The starting design was an 86-residue minibinder that laid its first and third helices against a TerB family tellurite resistance protein from Bacteroidaceae.

Target sequence: MIFTGQELSAILKMAMAIAASDGHISSEETALMAIELMRFGVDEEKTKIISSKAANLDFAEACVTISKMTNEEKKYVTAYLGTIICADGKIEDSEIKTWALVTTICDLPKMSLREAIELMGKL

Starting binder: MSFAELVKKAEKIRRDFLEALAKLIDFVFEIIDKFGSDDGDEDEQLKKASQDPDVQKEFRKVSKSFSKAMKKAIKFAIDILKKVFN

Computed backbone of the complex, before any changes:
């Protein structure tokens, strides 16, 4: 599975927006975001570019980019976002509801948290 | 360390972290299923389960594994981010 820089920026924007829903992005969430970029082969220079693009995208632009992805790419995005919201080992209703809202708005396939973490481990 | 070696390390840390997270989340849902019913909320169910000695033993094991994997992931991510933004 390969994402363009624009797609990675949209995914990162959405992850940051969901993770910051209660005011701050945790070290656990940040760690998962950084590790995912690294495992996709995003080096230091590209990470700066992708992070800057994510900061400058608005939520609607990120949703449009994500909604145009293939079904397999969309499954990864749903699983990634679900894993982000429970990265600290906690399950909070507000984050689950935000995840469900985002999956609807971005035309993403729905899945359970257990399915999301399981799928992330396979991808 | 080469870039290829960093990617390989990221893959291992990621796998270890996701495996530990999956076990922790599976444990939480198993406890809700085992001690809960549809007649209680999740906080009350978790409070009841937290007093069971077998649950306490398994929770300690799973939590220790998760904490270890998480510390490695956070340290690795900090090292990456210092290079990116320095």
């Amino acid at each position: 599975m390969i994402f363009t820089g624009q797609e990675l920026s949209a995914i990162l924007k959405m992850a940051m927006a969901i993770a910051a829903s209660d005011g701050h992005i945790s070290s656990e969430e940040t760690a998962l975001m950084a590790i995912e970029l690294m495992r996709f082969g995003v080096d230091e220079e590209k990470t700066k570019i992708i992070s800057s693009k994510a900061a400058n995208l608005d939520f609607a632009e990120a949703c449009v980019t994500i909604s145009k992805m293939t079904n397999e790419e969309k499954k990864y995005v749903t699983a990634y976002l679900g894993t982000i919201i429970c990265a600290d080992g906690k399950i909070e209703d507000s984050e689950i509801k935000t995840w469900a809202l985002v999956t609807t708005i971005c035309d993403l396939p729905k899945m359970s948290l257990r399915e999301a973490i399981e799928l992330m481990g396979k991808l | 360390m080469s870039f290829a070696e960093l990617v390989k390390k990221a893959e291992k840390i990621r796998r270890d972290f996701l495996e530990a997270l999956a076990k922790l989340i599976d444990f939480v849902f198993e406890i809700i299923d085992k001690f809960g019913s549809d007649d209680g909320d999740e906080d009350e169910q978790l409070k009841k389960a937290s007093q069971d000695p077998d649950v306490q033993k398994e929770f300690r094991k799973v939590s220790k594994s998760f904490s270890k994997a998480m510390k490695k992931a956070i340290k690795f991510a900090i090292d990456i981010l210092k290079k990116v933004f320095n």

Helix 1 ran from the target's G41 to D43 loop, past I35, E36 and R39, to a largely nonpolar patch around C86, I91 and I117. Helix 3 followed the target's helical surface from S27 to K48. Every structure and outcome described here was computed, so each is a prediction about binding rather than a measurement. Each mutant was compared with the parent sequence, meaning the best design up to that point.

The first mutant, L6K, replaced a helix 1 leucine that only grazed target M38. Its effect on binding was evaluated, and the prediction was favorable. The lysine formed a salt bridge with target E44, which probably outweighed the loss of a backbone hydrogen bond from binder V84 to target K48. L6K entered the parent sequence.

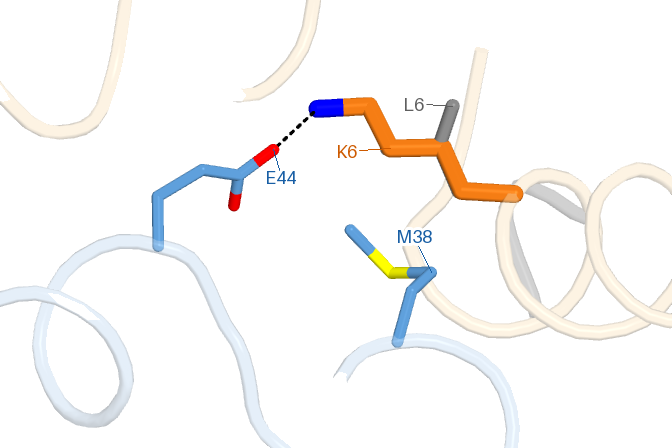
L6K beside target M38 and E44, with the old side chain in gray, the new one in orange and target residues in blue. Dashes in these pictures mark polar contacts in a single prediction; some don't hold up in repeat predictions, and the text doesn't count them.

V7I enlarged the neighboring valine, which rested on target R39. This variant was predicted to bind about as well as the parent sequence. Isoleucine kept that contact and also reached target G41, but the extra carbon apparently added little, and valine stayed.

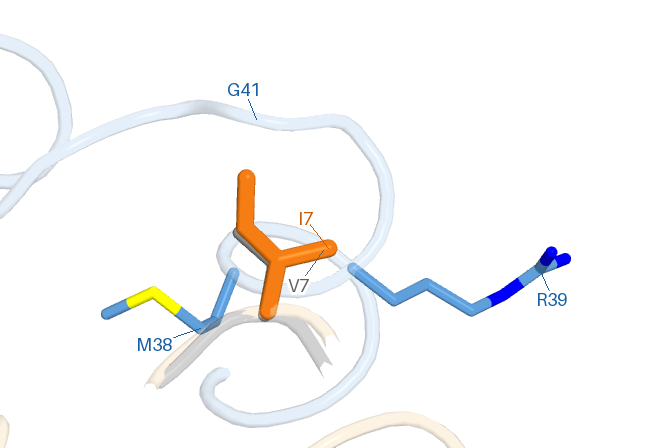
V7I with target M38, R39 and G41.

R14L+F29Y changed two helix 1 residues. The arginine had lain against target I35, E36, R39 and M120, with a salt bridge to E36 and a hydrogen bond to the M120 backbone; the phenylalanine had covered target I91 and R114. When the pair was modeled, the complex was destabilized. L14 retained only target R39, and Y29 found no lasting partner. Losing either the arginine's polar bonds or the ring's packing could have been responsible.

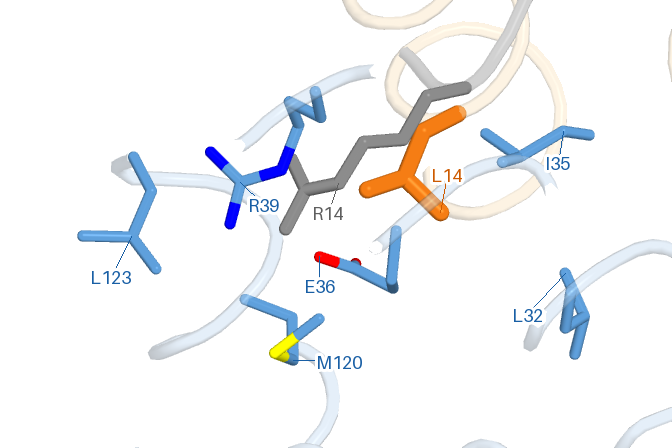
R14L among target L32, I35, E36, R39, M120 and L123.

On helix 3, F66M+I80V altered a ring lying on target loop residues D88 and G89 and an isoleucine touching target M38. The computed verdict on binding was strongly unfavorable. The binder could no longer be placed reliably, so there were no new contacts to interpret. Trimming two widely separated supports may have loosened the whole helix.

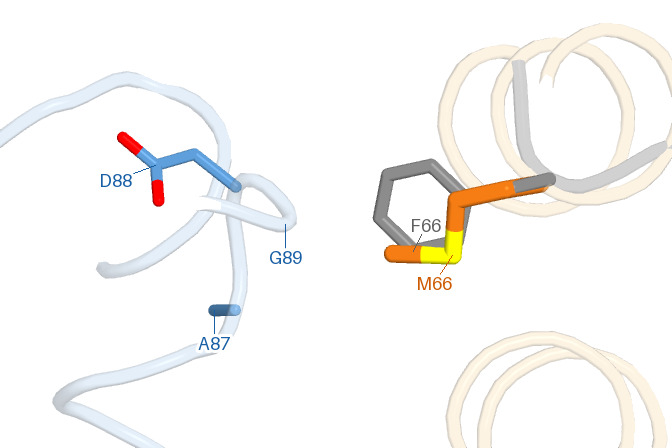
F66M at target A87, D88 and G89.

F85L changed a residue near the end of helix 3 that had no consistent contact with the target. The variant was expected to bind less avidly than the parent sequence. Leucine made no lasting contact either, so the interface offered no explanation.

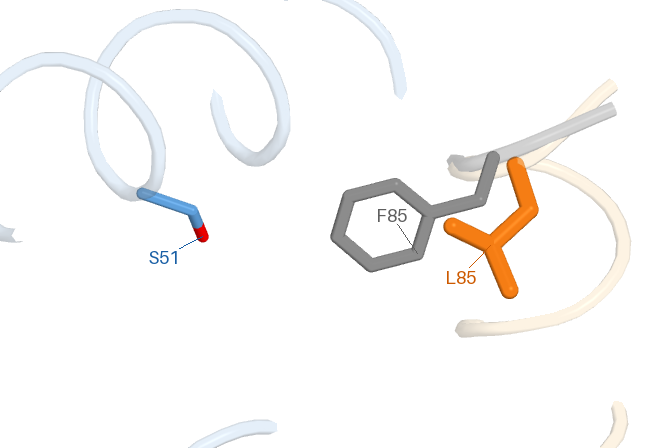
F85L near target S51.

D26E+F29A lengthened the helix 1 aspartate paired with target R114 and removed the ring over target I91 and R114. The modeled complex became less stable. E26 kept the salt bridge but came near the like charge of target E118, while A29 fell out of contact. Repulsion, lost packing or both may have outweighed a new hydrogen bond from binder R14 to the target's L123 backbone.

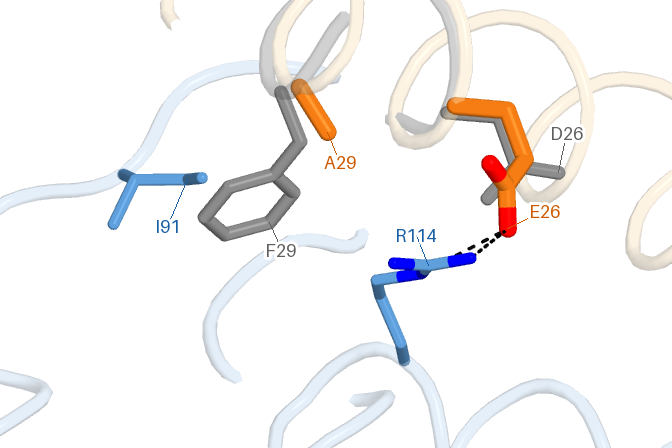
D26E+F29A with target I91 and R114.

A10Y+F66W put larger aromatics in place of the helix 1 alanine against target M38 and the helix 3 phenylalanine against target D88 and G89. For binding, the prediction was highly unfavorable. No trustworthy arrangement of the complex emerged. Crowding was a plausible cause, since a buried alanine often leaves little spare room, but neither change was tested alone.

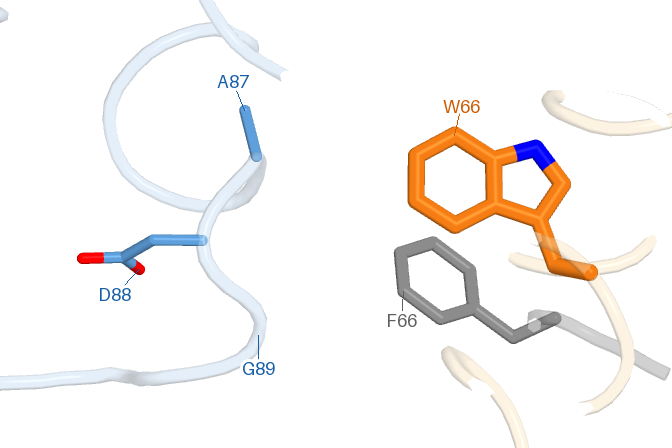
F66W at target A87, D88 and G89.

F17Y+I25M changed a helix 1 ring that touched target L32 and A87 and an isoleucine that touched target I91 and I117. This variant was predicted to bind more avidly than the parent sequence. Y17 hydrogen-bonded to the backbone of target A87, and M25 reached target G89 while keeping the isoleucine's partners, although binder L24 eased away from G89. Loops often leave backbone groups free for a hydroxyl, and flexible methionine can follow an uneven surface, so either change could have helped. Both were carried forward.

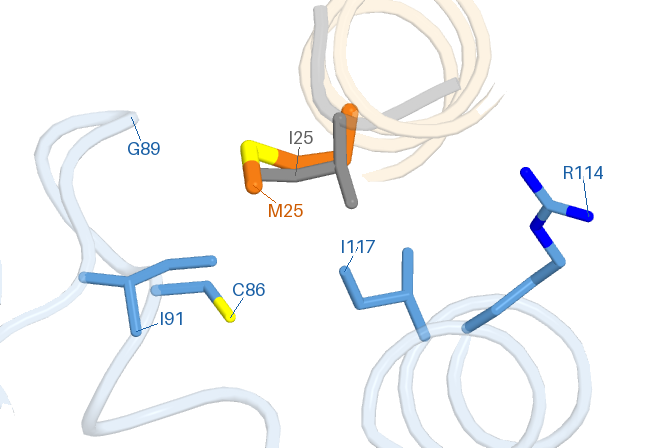
I25M among target C86, G89, I91, R114 and I117.

F3H+V28K acted at opposite ends of helix 1, where the phenylalanine lay on target M38, G41, V42 and D43 and the valine had no regular partner. When it was modeled, the complex was greatly stabilized. H3 hydrogen-bonded to the backbone of target G41 and stayed against D43, while K28 bonded to the backbone of target G89. Binder Y17, M25 and F76 also gained packing on target L32, C86 and M38, respectively. Fastening the helix to a loop at each end may have seated it better, and both changes joined the parent sequence.

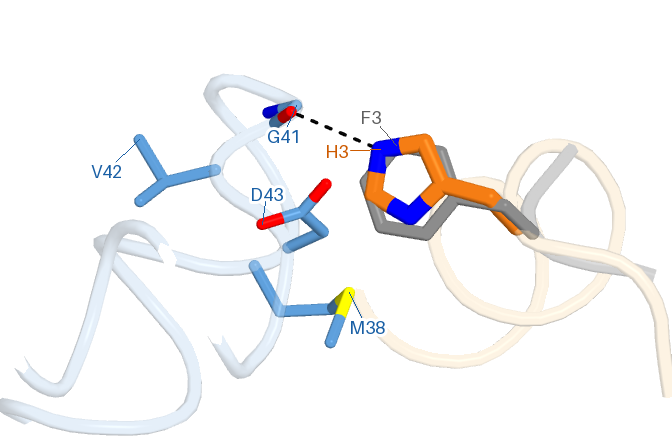
F3H with target M38, G41, V42 and D43.

E30D+F85L shortened a helix 1 glutamate that brushed target R114 and replaced the helix 3 ring, now just within reach of target S51. The predicted effect on binding was neutral. D30 formed a salt bridge with target R114, and L85 had no stable contact. Since F85L alone had been unfavorable earlier, the changes may have offset each other. Neither was kept.

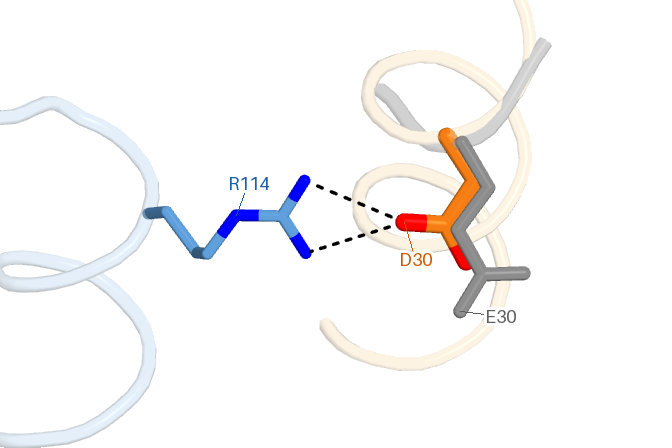
E30D beside target R114.

D43N removed a charge from binder helix 2, at a position without a persistent target contact. The variant was expected to bind much as the parent sequence did. Asparagine likewise engaged nothing, consistent with a site outside the interface, and the change was set aside.

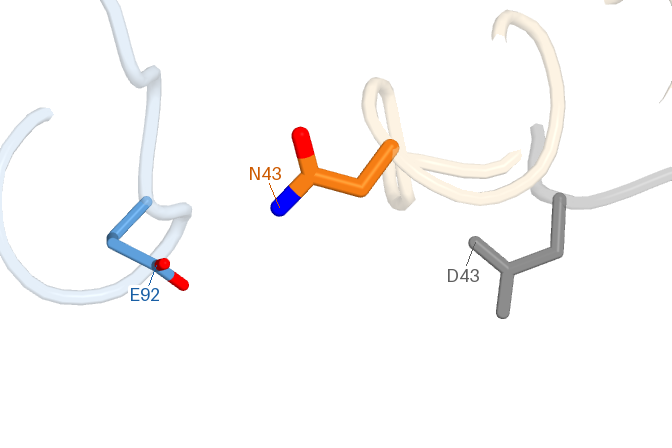
Binder D43N near target E92, with the old binder laid onto the new pose.

R14H+M25E replaced the arginine bonded to target E36 and the M120 backbone, along with the methionine nestled among target C86, G89, I91 and I117. In the model, the complex was severely destabilized. H14 hydrogen-bonded to target R39 and touched M120 but lacked the salt bridge, while E25 touched only target L113. Binder Y17 and K28 lost their bonds to the target's A87 and G89. A carboxylate probably suited the nonpolar patch poorly, though losing the arginine may also have mattered.

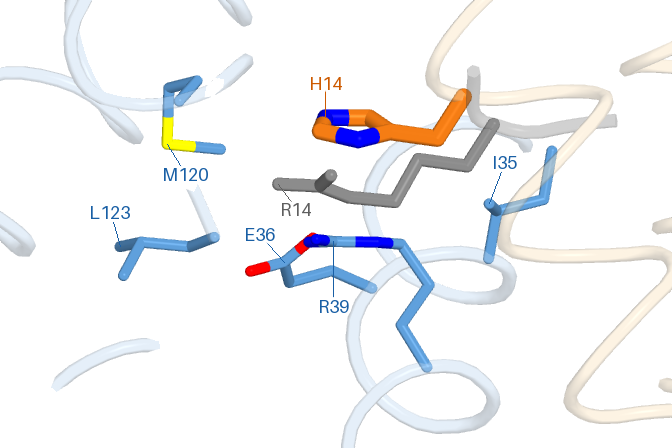
R14H among target I35, E36, R39, M120 and L123.

K82P changed a helix 3 lysine that made no sustained contact with the target. The computed call on binding was unfavorable. Proline made none either, but contacts around it shifted: binder K83 left target E44, L81 met it, and binder F85 reached target T30. Proline lacks the amide hydrogen that helical bonding requires, so it probably distorted this end of the helix.

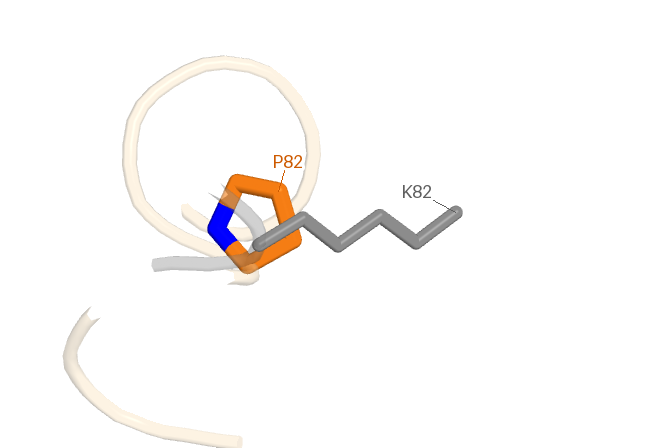
K82P, with no target residue close enough to be drawn.

A10V+D26E enlarged the alanine against target M38 and R39 and the aspartate paired with target R114. Weaker binding than the parent sequence was predicted. V10 added target I35 and E26 kept the salt bridge, yet binder V7, F76 and L81 lost their packing on target R39, I35 and A34, respectively. The branched valine may have wedged its neighbors away, although D26E had now appeared in two unfavorable mutants.

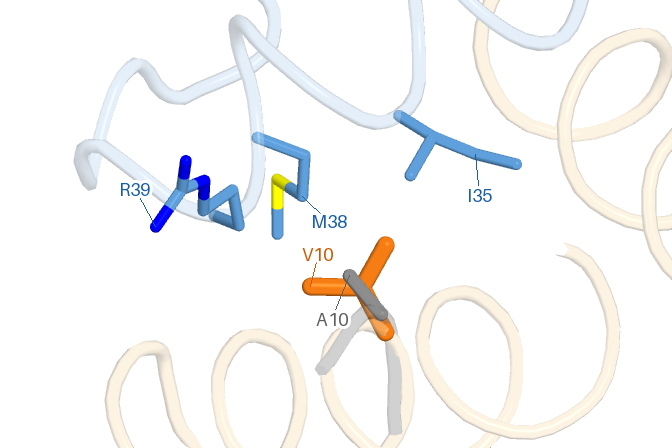
A10V with target I35, M38 and R39.

V7K+F29L changed the valine on target R39 and the ring spanning target I91, L113 and R114. Modeling gave a less stable complex. K7 still lay on target R39, whereas L29 retained only target R114, and binder Y17 slipped off target L32. Leucine seemed too small to cover the ring's footprint, and a lysine beside an arginine may have carried its own cost.

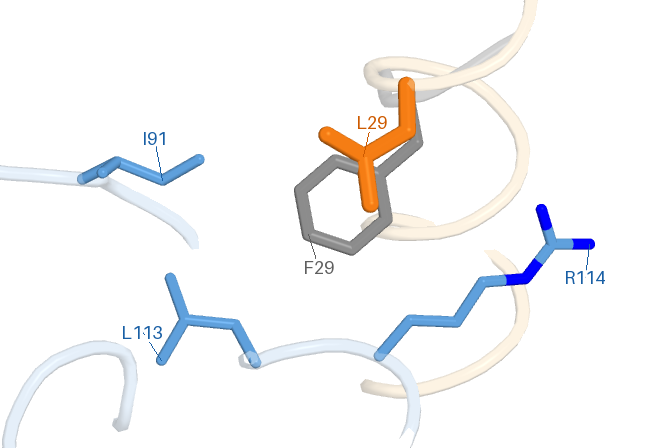
F29L with target I91, L113 and R114.

A77F+V84A redistributed bulk along helix 3, where the alanine met target A31 and the valine met target E44, T47 and K48. The binding prediction was markedly unfavorable. F77 lay on target A34 instead, A84 only skimmed target K48, and binder H3 lost its hold on target G41. The ring may have lifted the helix while the smaller residue gave up useful packing.

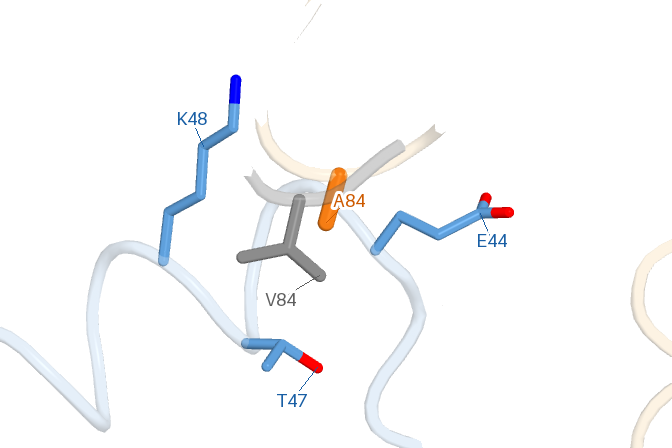
V84A with target E44, T47 and K48.

L24A+L81Y replaced a helix 1 leucine in faint contact with target G89 and a helix 3 leucine on target A34. The variant was predicted to bind far less avidly than the parent sequence. A24 had no steady partner, while Y81 touched target A34, M38, E44 and T47 and hydrogen-bonded to the V42 backbone. However, binder I80 lost target M38 and binder K83 lost target E44. The tyrosine may have gained its contacts at its neighbors' expense, or L24A may have weakened the binder's own core.

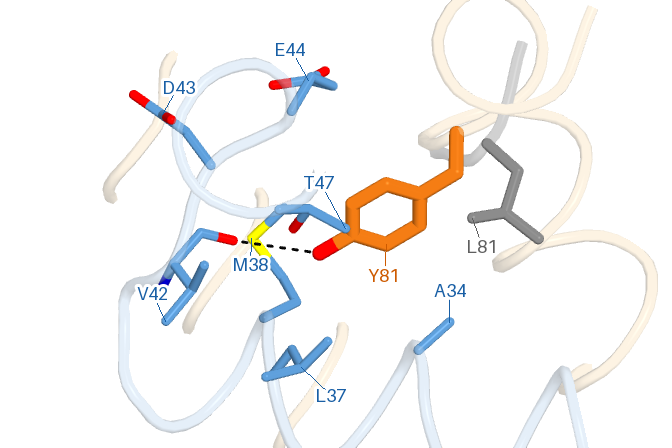
L81Y among target A34, L37, M38, V42, D43, E44 and T47.

The best design overall was F3H+L6K+F17Y+I25M+V28K, which had a confidently modeled interface and was predicted to bind far better than the starting design.

Final binder: MSHAEKVKKAEKIRRDYLEALAKLMDFKFEIIDKFGSDDGDEDEQLKKASQDPDVQKEFRKVSKSFSKAMKKAIKFAIDILKKVFN

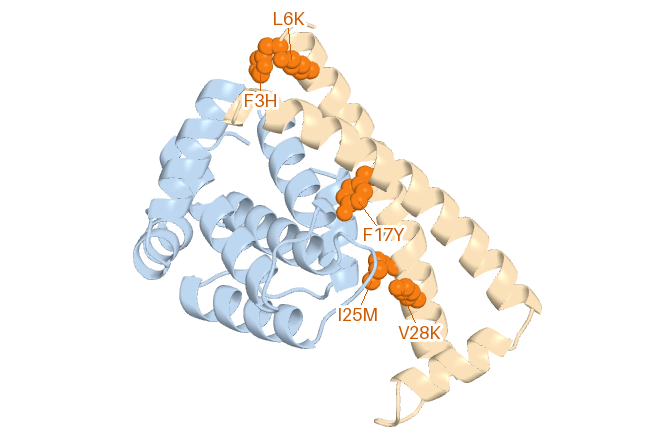
The final complex, with the target in pale blue, the binder in pale orange and side chains that differ from the start as orange spheres.

Against this target, the predictions favored a first helix with polar side chains that reached loop backbones: H3 to target G41, Y17 to target A87 and K28 to target G89, accompanied by a flexible, nonpolar M25 at target I91 and I117. These arrived in pairs, so their separate contributions remained unresolved. Only K6, a positive charge beside target E44, showed a benefit on its own. The favored design also kept R14 for target E36, D26 for target R114, phenylalanines at binder positions 29 and 66, alanines at 10 and 77, and aliphatic side chains at 80, 81 and 84.

The predictions disfavored proline at binder position 82 and leucine alone at 85. With the caution that paired changes require, they also argued against bulk at 10, 77 or 81, a negative charge at 25, smaller residues at 24, 80 or 84, and replacement of R14, D26, F29 or F66. They favored new contacts that left the surrounding packing largely intact.